Side-chain replacements in an antibody against a Bacteroidales nucleotidyltransferase domain

A histidine on a helix, flanked by a glutamate and an arginine and lying beside a patch of nonpolar strand residues, marked the site studied here. The target was a polymerase beta nucleotidyltransferase domain-containing protein from Bacteroidales, and the binder was an antibody Fv.

Target sequence: MYGLTDNELEKLCNLFRKHEEIEQAVLYGSRAKGNFKPFSDIDITLMGDRLTYNTLSSLSDEIDDLLLPYSVDLSIYGKLKNADLLEHIHRMGIPIFSRPSN

Starting design: VH: EVQLVESGGGLVQPGRSLRLSCAASGFTGITIQMNWVRQAPGKGLEWVSGIREVGGIPSYADSVQGRFTISRDNGKNSLYLQMNSLRAEDTALYFCAKSGFILGGGPGIDVWGQGTMVTVSS VL: QSELTQPRSVSGSPGQSVTISCTGSSSNIGDDNFVHWYQQHPGKAPKLLISGDSLRPSGVPDRFSGSKSGNTASLTISGLQAEDEADYYCQSYDDSTKTEVFGTGTDVTVL

The two are predicted to dock like this:
Amino acid sequence: MYGLTDNELEKLCNLFRKHEEIEQAVLYGSRAKGNFKPFSDIDITLMGDRLTYNTLSSLSDEIDDLLLPYSVDLSIYGKLKNADLLEHIHRMGIPIFSRPSN
Amino acid sequence: EVQLVESGGGLVQPGRSLRLSCAASGFTGITIQMNWVRQAPGKGLEWVSGIREVGGIPSYADSVQGRFTISRDNGKNSLYLQMNSLRAEDTALYFCAKSGFILGGGPGIDVWGQGTMVTVSS
Amino acid sequence: QSELTQPRSVSGSPGQSVTISCTGSSSNIGDDNFVHWYQQHPGKAPKLLISGDSLRPSGVPDRFSGSKSGNTASLTISGLQAEDEADYYCQSYDDSTKTEVFGTGTDVTVL
Repeated sequence: MYGLTDNELEKLCNLFRKHEEIEQAVLYGSRAKGNFKPFSDIDITLMGDRLTYNTLSSLSDEIDDLLLPYSVDLSIYGKLKNADLLEHIHRMGIPIFSRPSN
Repeated sequence: EVQLVESGGGLVQPGRSLRLSCAASGFTGITIQMNWVRQAPGKGLEWVSGIREVGGIPSYADSVQGRFTISRDNGKNSLYLQMNSLRAEDTALYFCAKSGFILGGGPGIDVWGQGTMVTVSS
Repeated sequence: QSELTQPRSVSGSPGQSVTISCTGSSSNIGDDNFVHWYQQHPGKAPKLLISGDSLRPSGVPDRFSGSKSGNTASLTISGLQAEDEADYYCQSYDDSTKTEVFGTGTDVTVL
């Protein structure tokens, strides 16, 4: 799935679950489009009103500890300013994690 | 749950104006875009207009460009469609619809209202 | 503005498979354009059935599947059931006009 095993995807989602400020995680880029090369970066943007760069730093360290054979590039959706990138995410973004509403 | 309730439809004469409203409630997840989609009686779906959540950038189908204006009220979760210079071919059921990110799916128009009927007739 | 072509109607008996095509151009069905599918029962609002070419939102039965090749997307209903009798629409984003575009619609009849 997107060049990830089900186990790898579940590991990422478990990390997202740990950070309560993450409401959704959306995959984009070549892996969302299905035209990725081996070892292509995994582009993920995080959604949630309380996300901070400290969240990204902590999550990046935790993802590095998973020792995946590819890099995961993280961003905060609400802080993105590039119009072309936002259009790509809006048209081709695939949610891989959503926190249940309560 | 997200609910979309349209209002403002009715019978109007050609050349007149009408304003549709859509009230949204029950937010979950990110809204990519709000849309107006119409369906003439016995016909297919036609996308009319959309407005991006980020930047508020509107877009319009060629058939309505210059006559219709989409807008939203940032503080009220309301969507509007100002329809000027109405024509008989604008007769349709008008749906308010939300584009979002759907877990297990992808981007898409995932929430639809029940529609408000606009009839343009002499 | 209807730029995505679908067959007017298709029919099948219960338990059979039917496939609905959706044909566009490189500006609206291609590598950079997801195709979405909607089901609409008479008198009802459309319901998102397939998104991102082939993904099924939660609650959509697995007998619905989507695919895309070149400038054509396809929706397949396997194991056709009476409740599948409805209108079906594809939809994409057209890069050249910067608009959302629906297909012409397909009436599925269960015999």

All structures and outcomes described here were predicted by computation, and none was checked by experiment. Binder residues carry the prefix HC (heavy chain) or LC (light chain), and unprefixed residues belong to the target. Numbering runs sequentially along each chain and follows no antibody scheme.

In the starting model, HC Phe101 of CDR-H3 lay among target Val26, Met47, Ile89, His90, Gly93 and Pro95, while HC Leu103 covered Ile96 through Ser98. LC Phe34 rested on Met92 and Ile94. Salt bridges joined HC Arg52 to Glu87, LC Asp95 to Arg91 and LC Asp32 to Lys33. Each variant was made from, and compared with, the best design so far, called the reference.

1. HC Pro58→Ile left predicted affinity about the same. Neither side chain made a lasting contact with the target from this CDR-H2 position. Nearby, HC Val54 lost its packing against His90 at no evident cost. The starting design remained the reference.

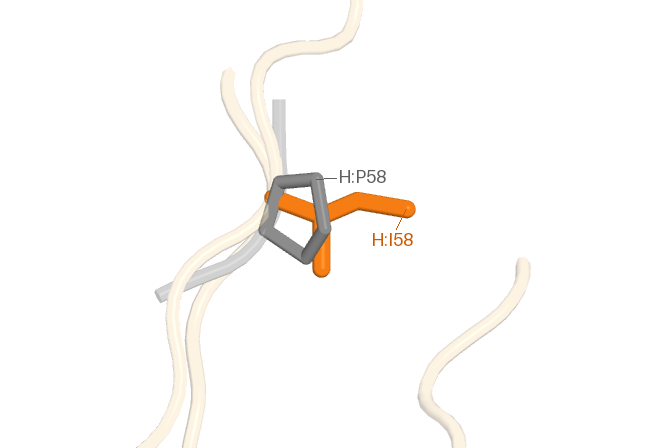
HC Pro58→Ile, with the old side chain in gray and the new one in orange; target residues, blue in other close-ups, are too distant to appear. Throughout, dashed lines are the polar contacts of just the one model drawn; a bond that most other predictions lack is treated as absent in the text.

2. HC Phe101→Tyr was predicted to weaken binding greatly and was discarded. The phenyl ring had occupied a largely nonpolar pocket that included Val26, Met47, Ile89 and Pro95. The variant could not be placed reliably on the target, so its contacts were unknown. The added hydroxyl may have lacked either room or a hydrogen-bond partner.

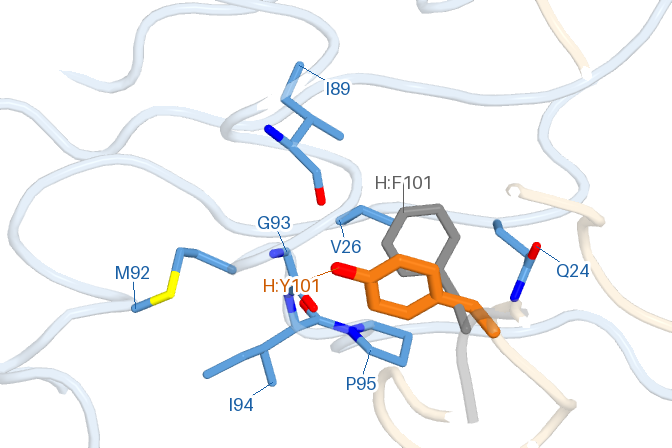
HC Phe101→Tyr, with the variant laid onto the earlier pose among target Val26, Ile89, Gly93 and Pro95.

3. HC Ile32→Pro + HC Pro107→Phe + LC Asp95→Thr was predicted to bind better and became the reference. In CDR-H1, HC Ile32 had touched His90, whereas the proline lay against Met47 and Tyr77. In CDR-H3, HC Pro107 had touched Arg91, whereas the phenylalanine met His90. In CDR-L3, LC Thr95 only grazed Glu87 and Arg91, and the aspartate's salt bridge was gone. HC Arg52 also gave up its bridge to Glu87 for packing and a hydrogen bond with His90. Better packing around the histidine may have outweighed the lost charge pairs, but no single replacement could be credited.

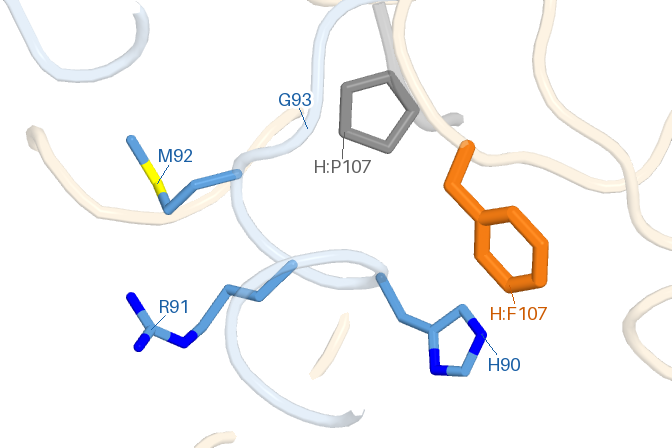
HC Pro107→Phe beside target His90, Arg91, Met92 and Gly93.

4. With HC Gly29→Asn, predicted affinity hardly moved, and the reference stood. This CDR-H1 glycine had just reached Asp49, and the asparagine lay against Glu23 instead. Contact between polar side chains often gains little, since both interact well with water.

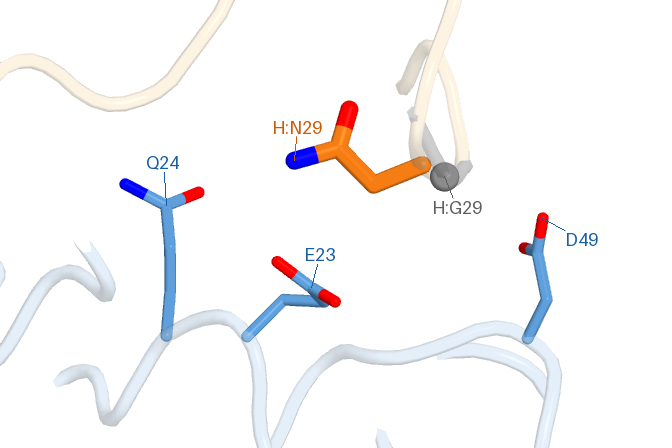
HC Gly29→Asn near target Glu23, Gln24 and Asp49.

5. HC Ile102→Met made no appreciable difference to predicted binding and was not kept. Both side chains merely brushed Pro95, although this CDR-H3 position lay between two well-engaged residues. Elsewhere, HC Pro32 lost its packing and HC Arg52 its hydrogen bond to His90, while new contacts, including HC Gln33 against His90, may have compensated.

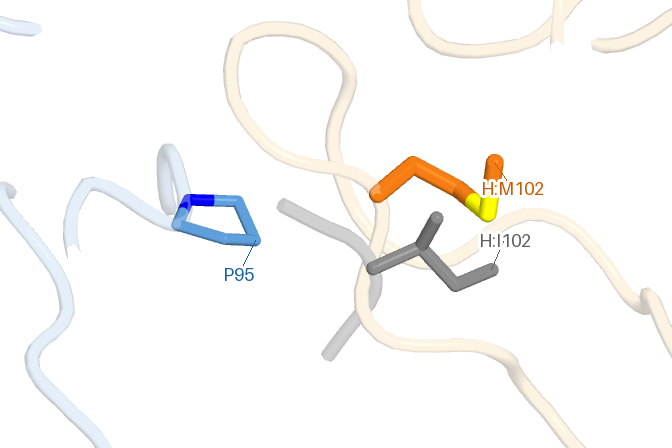
HC Ile102→Met next to target Pro95.

6. HC Gly106→Trp caused predicted affinity to fall steeply, so the glycine stayed. It had made glancing contact with Gly93 and Pro95, and the tryptophan variant yielded no dependable model of the complex. An indole ring probably could not fit where CDR-H3 passed the target, or the loop may have needed a backbone conformation favored by glycine.

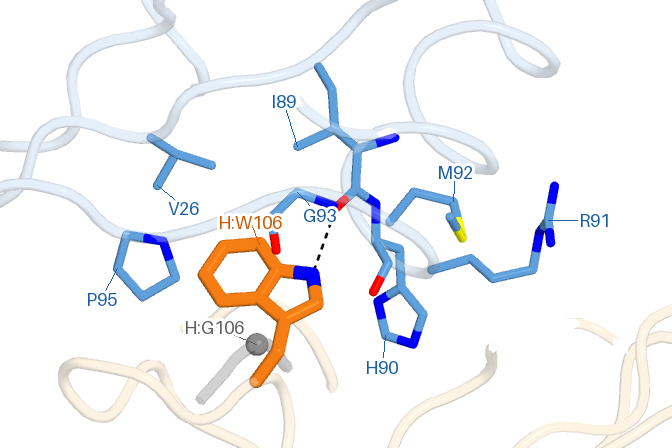
HC Gly106→Trp with target Val26, Ile89 through Gly93, and Pro95.

7. LC Tyr93→Val was predicted to bind worse and was set aside. The CDR-L3 tyrosine had rested against Glu87 and Arg91, whereas valine kept no stable contact. An aromatic ring can cover the aliphatic stems of charged side chains, and valine was presumably too short to do so.

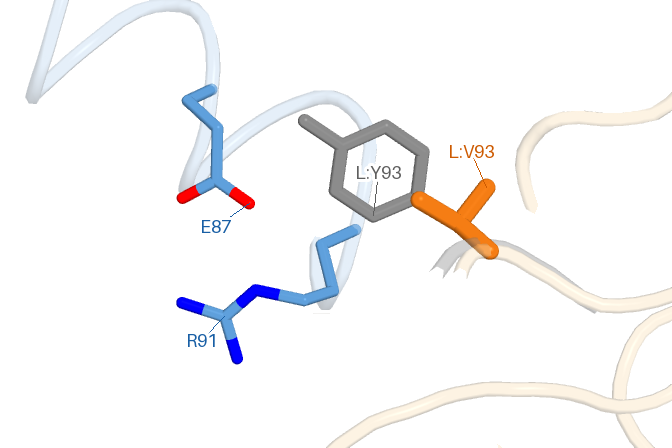
LC Tyr93→Val facing target Glu87 and Arg91.

8. HC Pro58→Ile, now made in the background of variant 3, was predicted to strengthen binding and was carried forward. Once again neither residue held a contact with the target, so the contacts did not explain the gain. An indirect effect on CDR-H2 was possible. The contrast with variant 1 suggested that a replacement's value can depend on the sequence around it.

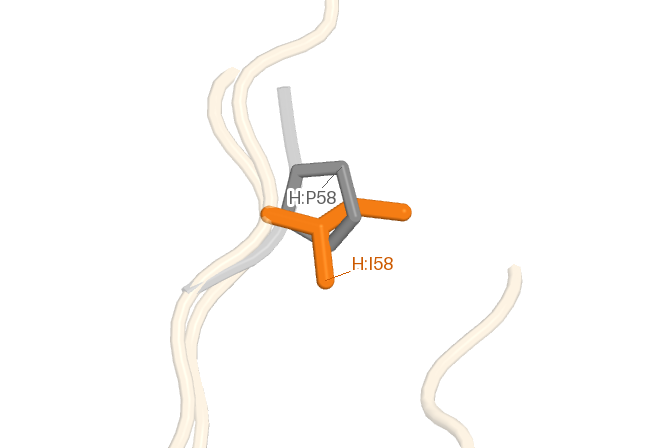
HC Pro58→Ile, with no target residue near enough to be drawn.

9. LC Asp53→Asn was predicted to bind about as well as the reference and was not adopted. Neither residue engaged the target from CDR-L2, and the negative charge there appeared to matter little. LC Tyr93 lost its packing against Arg91 without an apparent penalty.

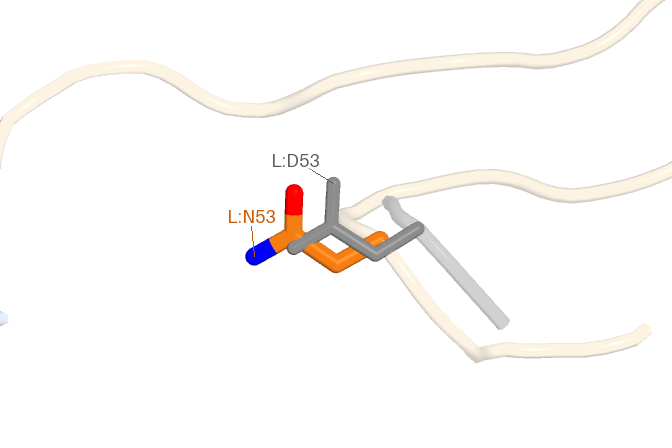
LC Asp53→Asn, with no target residue within drawing range.

10. After HC Phe107→His, predicted affinity fell sharply, and the phenylalanine was retained. The imidazole still lay against His90 and even added hydrogen bonds to the backbone of Ile89 and His90. However, HC Phe101 lost contact with His90, and HC Pro32 with Met47 and Tyr77. The new bonds may not have repaid the cost of removing a polar ring from water.

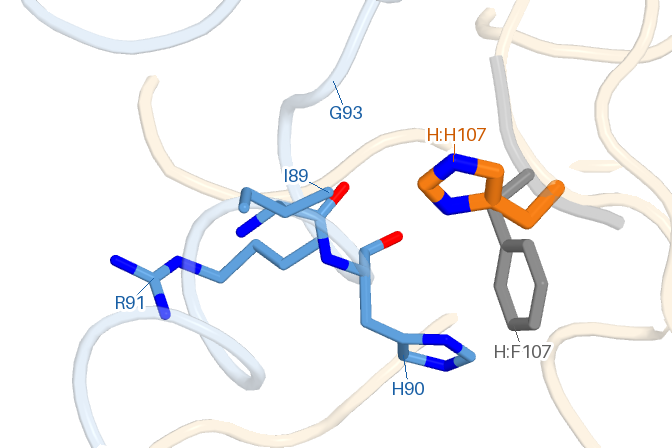
HC Phe107→His beside target Ile89, His90, Arg91 and Gly93.

11. HC Val54→Tyr was predicted to bind far worse and was dropped. The CDR-H2 valine had nestled against Tyr77, Gly78 and Leu86, but the tyrosine kept only Gly78. A new contact between HC Ile57 and Ala83 did not rescue the variant. The large ring seemed unable to use a recess that suited a compact, branched side chain.

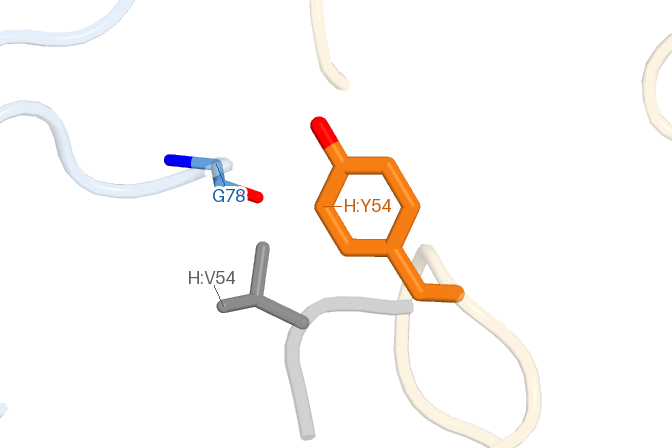
HC Val54→Tyr near target Gly78, with the old binder laid onto the new pose.

12. HC Gly104→Ile was predicted to weaken binding severely, leaving the reference in place. Both residues formed a backbone-to-backbone hydrogen bond with Pro95, so the contacts alone did not account for the loss. A β-branched side chain may have strained this stretch of CDR-H3.

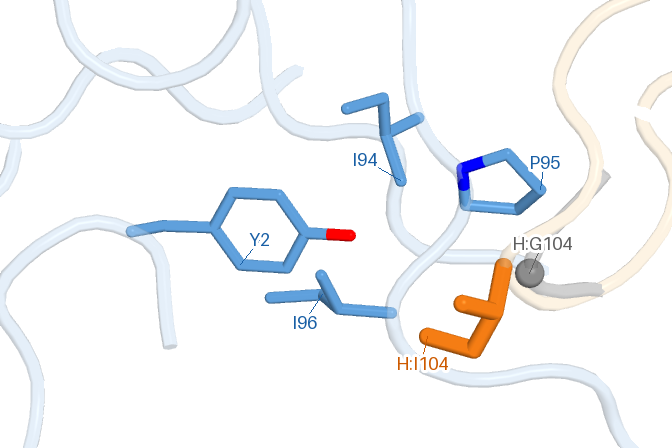
HC Gly104→Ile with target Tyr2, Ile94, Pro95 and Ile96.

13. HC Phe101→Met + HC Gly106→Leu + LC Phe34→Met produced a large fall in predicted affinity, and none was kept. In the reference, HC Phe101 filled its pocket and made a backbone hydrogen bond to Gln24, HC Gly106 skirted Gly93 and Pro95, and LC Phe34 of CDR-L1 covered Met92 and Ile94. The variant had no trustworthy placement. Bulk at HC position 106 was a plausible cause, given variant 6, but its effect could not be separated from the loss of the two rings.

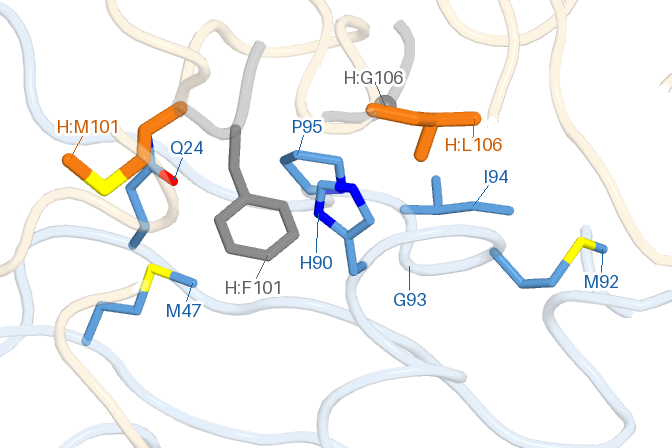
HC Phe101→Met + HC Gly106→Leu among target Gln24, Met47, His90 and Met92 through Pro95.

14. With HC Ile102→Tyr, the antibody was predicted to bind worse, so the isoleucine remained. Tyrosine, like isoleucine, only skimmed Pro95. HC Pro32 lost its packing and HC Arg52 its hydrogen bond to His90, but the same losses had accompanied methionine in variant 5 without harm. The contacts therefore offered no clear explanation.

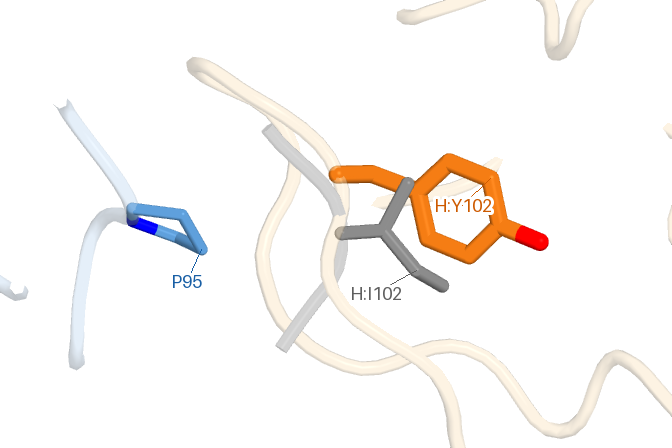
HC Ile102→Tyr next to target Pro95.

15. HC Ile102→Val left predicted affinity essentially level, and the reference was unchanged. The smaller side chain made the same marginal contact with Pro95. Together with variants 5 and 14, this suggested a position that tolerated nonaromatic, nonpolar residues more readily than a bulky phenol.

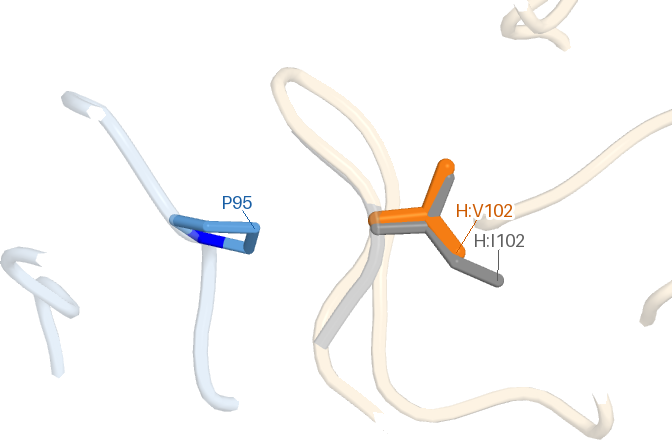
HC Ile102→Val next to target Pro95.

16. With LC Leu55→Ile, predicted affinity rose, and the variant became the reference. This CDR-L2 leucine had touched Ile94 in the starting design, but by this stage it had no persistent contact, and neither did the isoleucine. The gain was unexplained by contacts and may have come from a subtle change in loop shape.

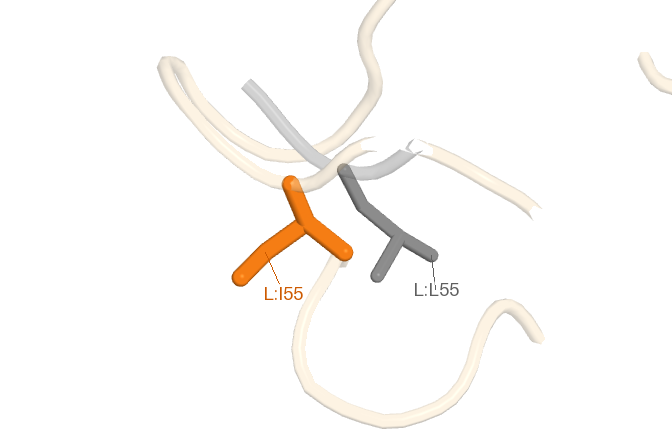
LC Leu55→Ile, with no target residue close enough to show.

17. LC Tyr93→Met was predicted to weaken binding and was not retained. In this reference the tyrosine lay against Glu87 and Arg91 and also hydrogen-bonded to Glu87. Methionine reached His90 and Arg91 but lost Glu87 altogether. As with valine in variant 7, a nonpolar side chain apparently could not stand in for the ring and its hydroxyl.

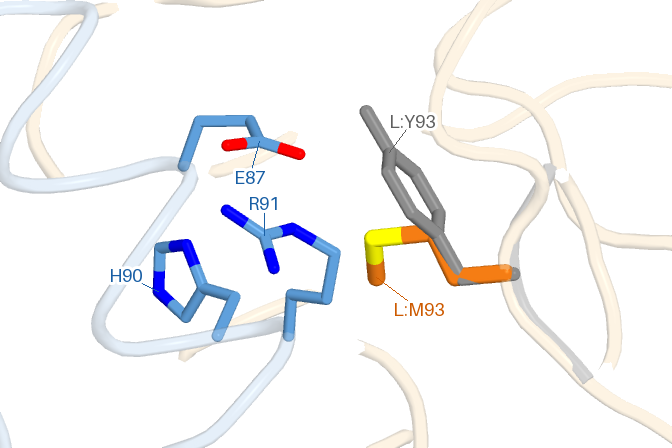
LC Tyr93→Met facing target Glu87, His90 and Arg91.

The best design overall was variant 16, which was predicted to bind far better than the start. It carried HC Ile32→Pro + HC Pro58→Ile + HC Pro107→Phe + LC Leu55→Ile + LC Asp95→Thr, and its interface was modelled with confidence.

Final design: VH: EVQLVESGGGLVQPGRSLRLSCAASGFTGITPQMNWVRQAPGKGLEWVSGIREVGGIISYADSVQGRFTISRDNGKNSLYLQMNSLRAEDTALYFCAKSGFILGGGFGIDVWGQGTMVTVSS VL: QSELTQPRSVSGSPGQSVTISCTGSSSNIGDDNFVHWYQQHPGKAPKLLISGDSIRPSGVPDRFSGSKSGNTASLTISGLQAEDEADYYCQSYDTSTKTEVFGTGTDVTVL

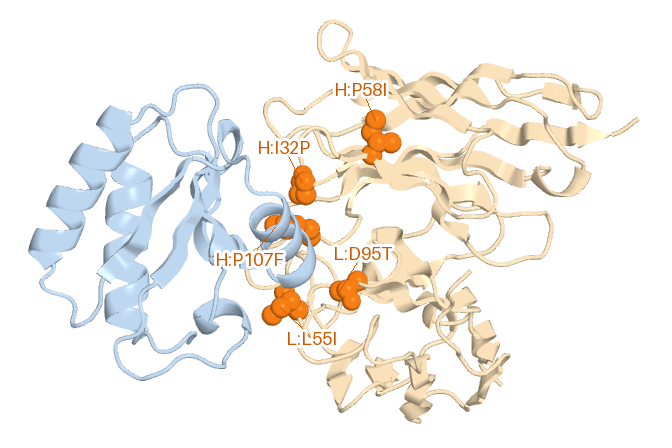
The whole final complex, with the target in pale blue, the binder in pale orange and the side chains that differ from the start as orange spheres.

Against this target, the predictions favored a hydrophobic CDR-H3, with HC Phe101 against Val26, Met47 and Pro95, and HC Phe107 against His90. They favored glycine at HC position 106 and at position 104, whose backbone bonded to Pro95. Around that core, they preferred the compact HC Val54 against Tyr77, Gly78 and Leu86, and the hydrogen-bonding ring of LC Tyr93 across Glu87 and Arg91.

Other residues completed the final interface but were never varied alone. HC Leu103 covered Ile96 and Phe97, LC Phe34 covered Met92 and Ile94, and HC Arg52 lay against His90. LC Asp32 made a backbone hydrogen bond to Arg91, and LC Lys98 formed a salt bridge with Glu87. Isoleucine was also favored at HC position 58 and LC position 55 in the later backgrounds, despite making no lasting contact. The predictions argued against more polar rings at HC positions 101 and 107, bulk in place of either of those glycines, tyrosine at HC positions 54 and 102, and loss of the ring at LC position 93.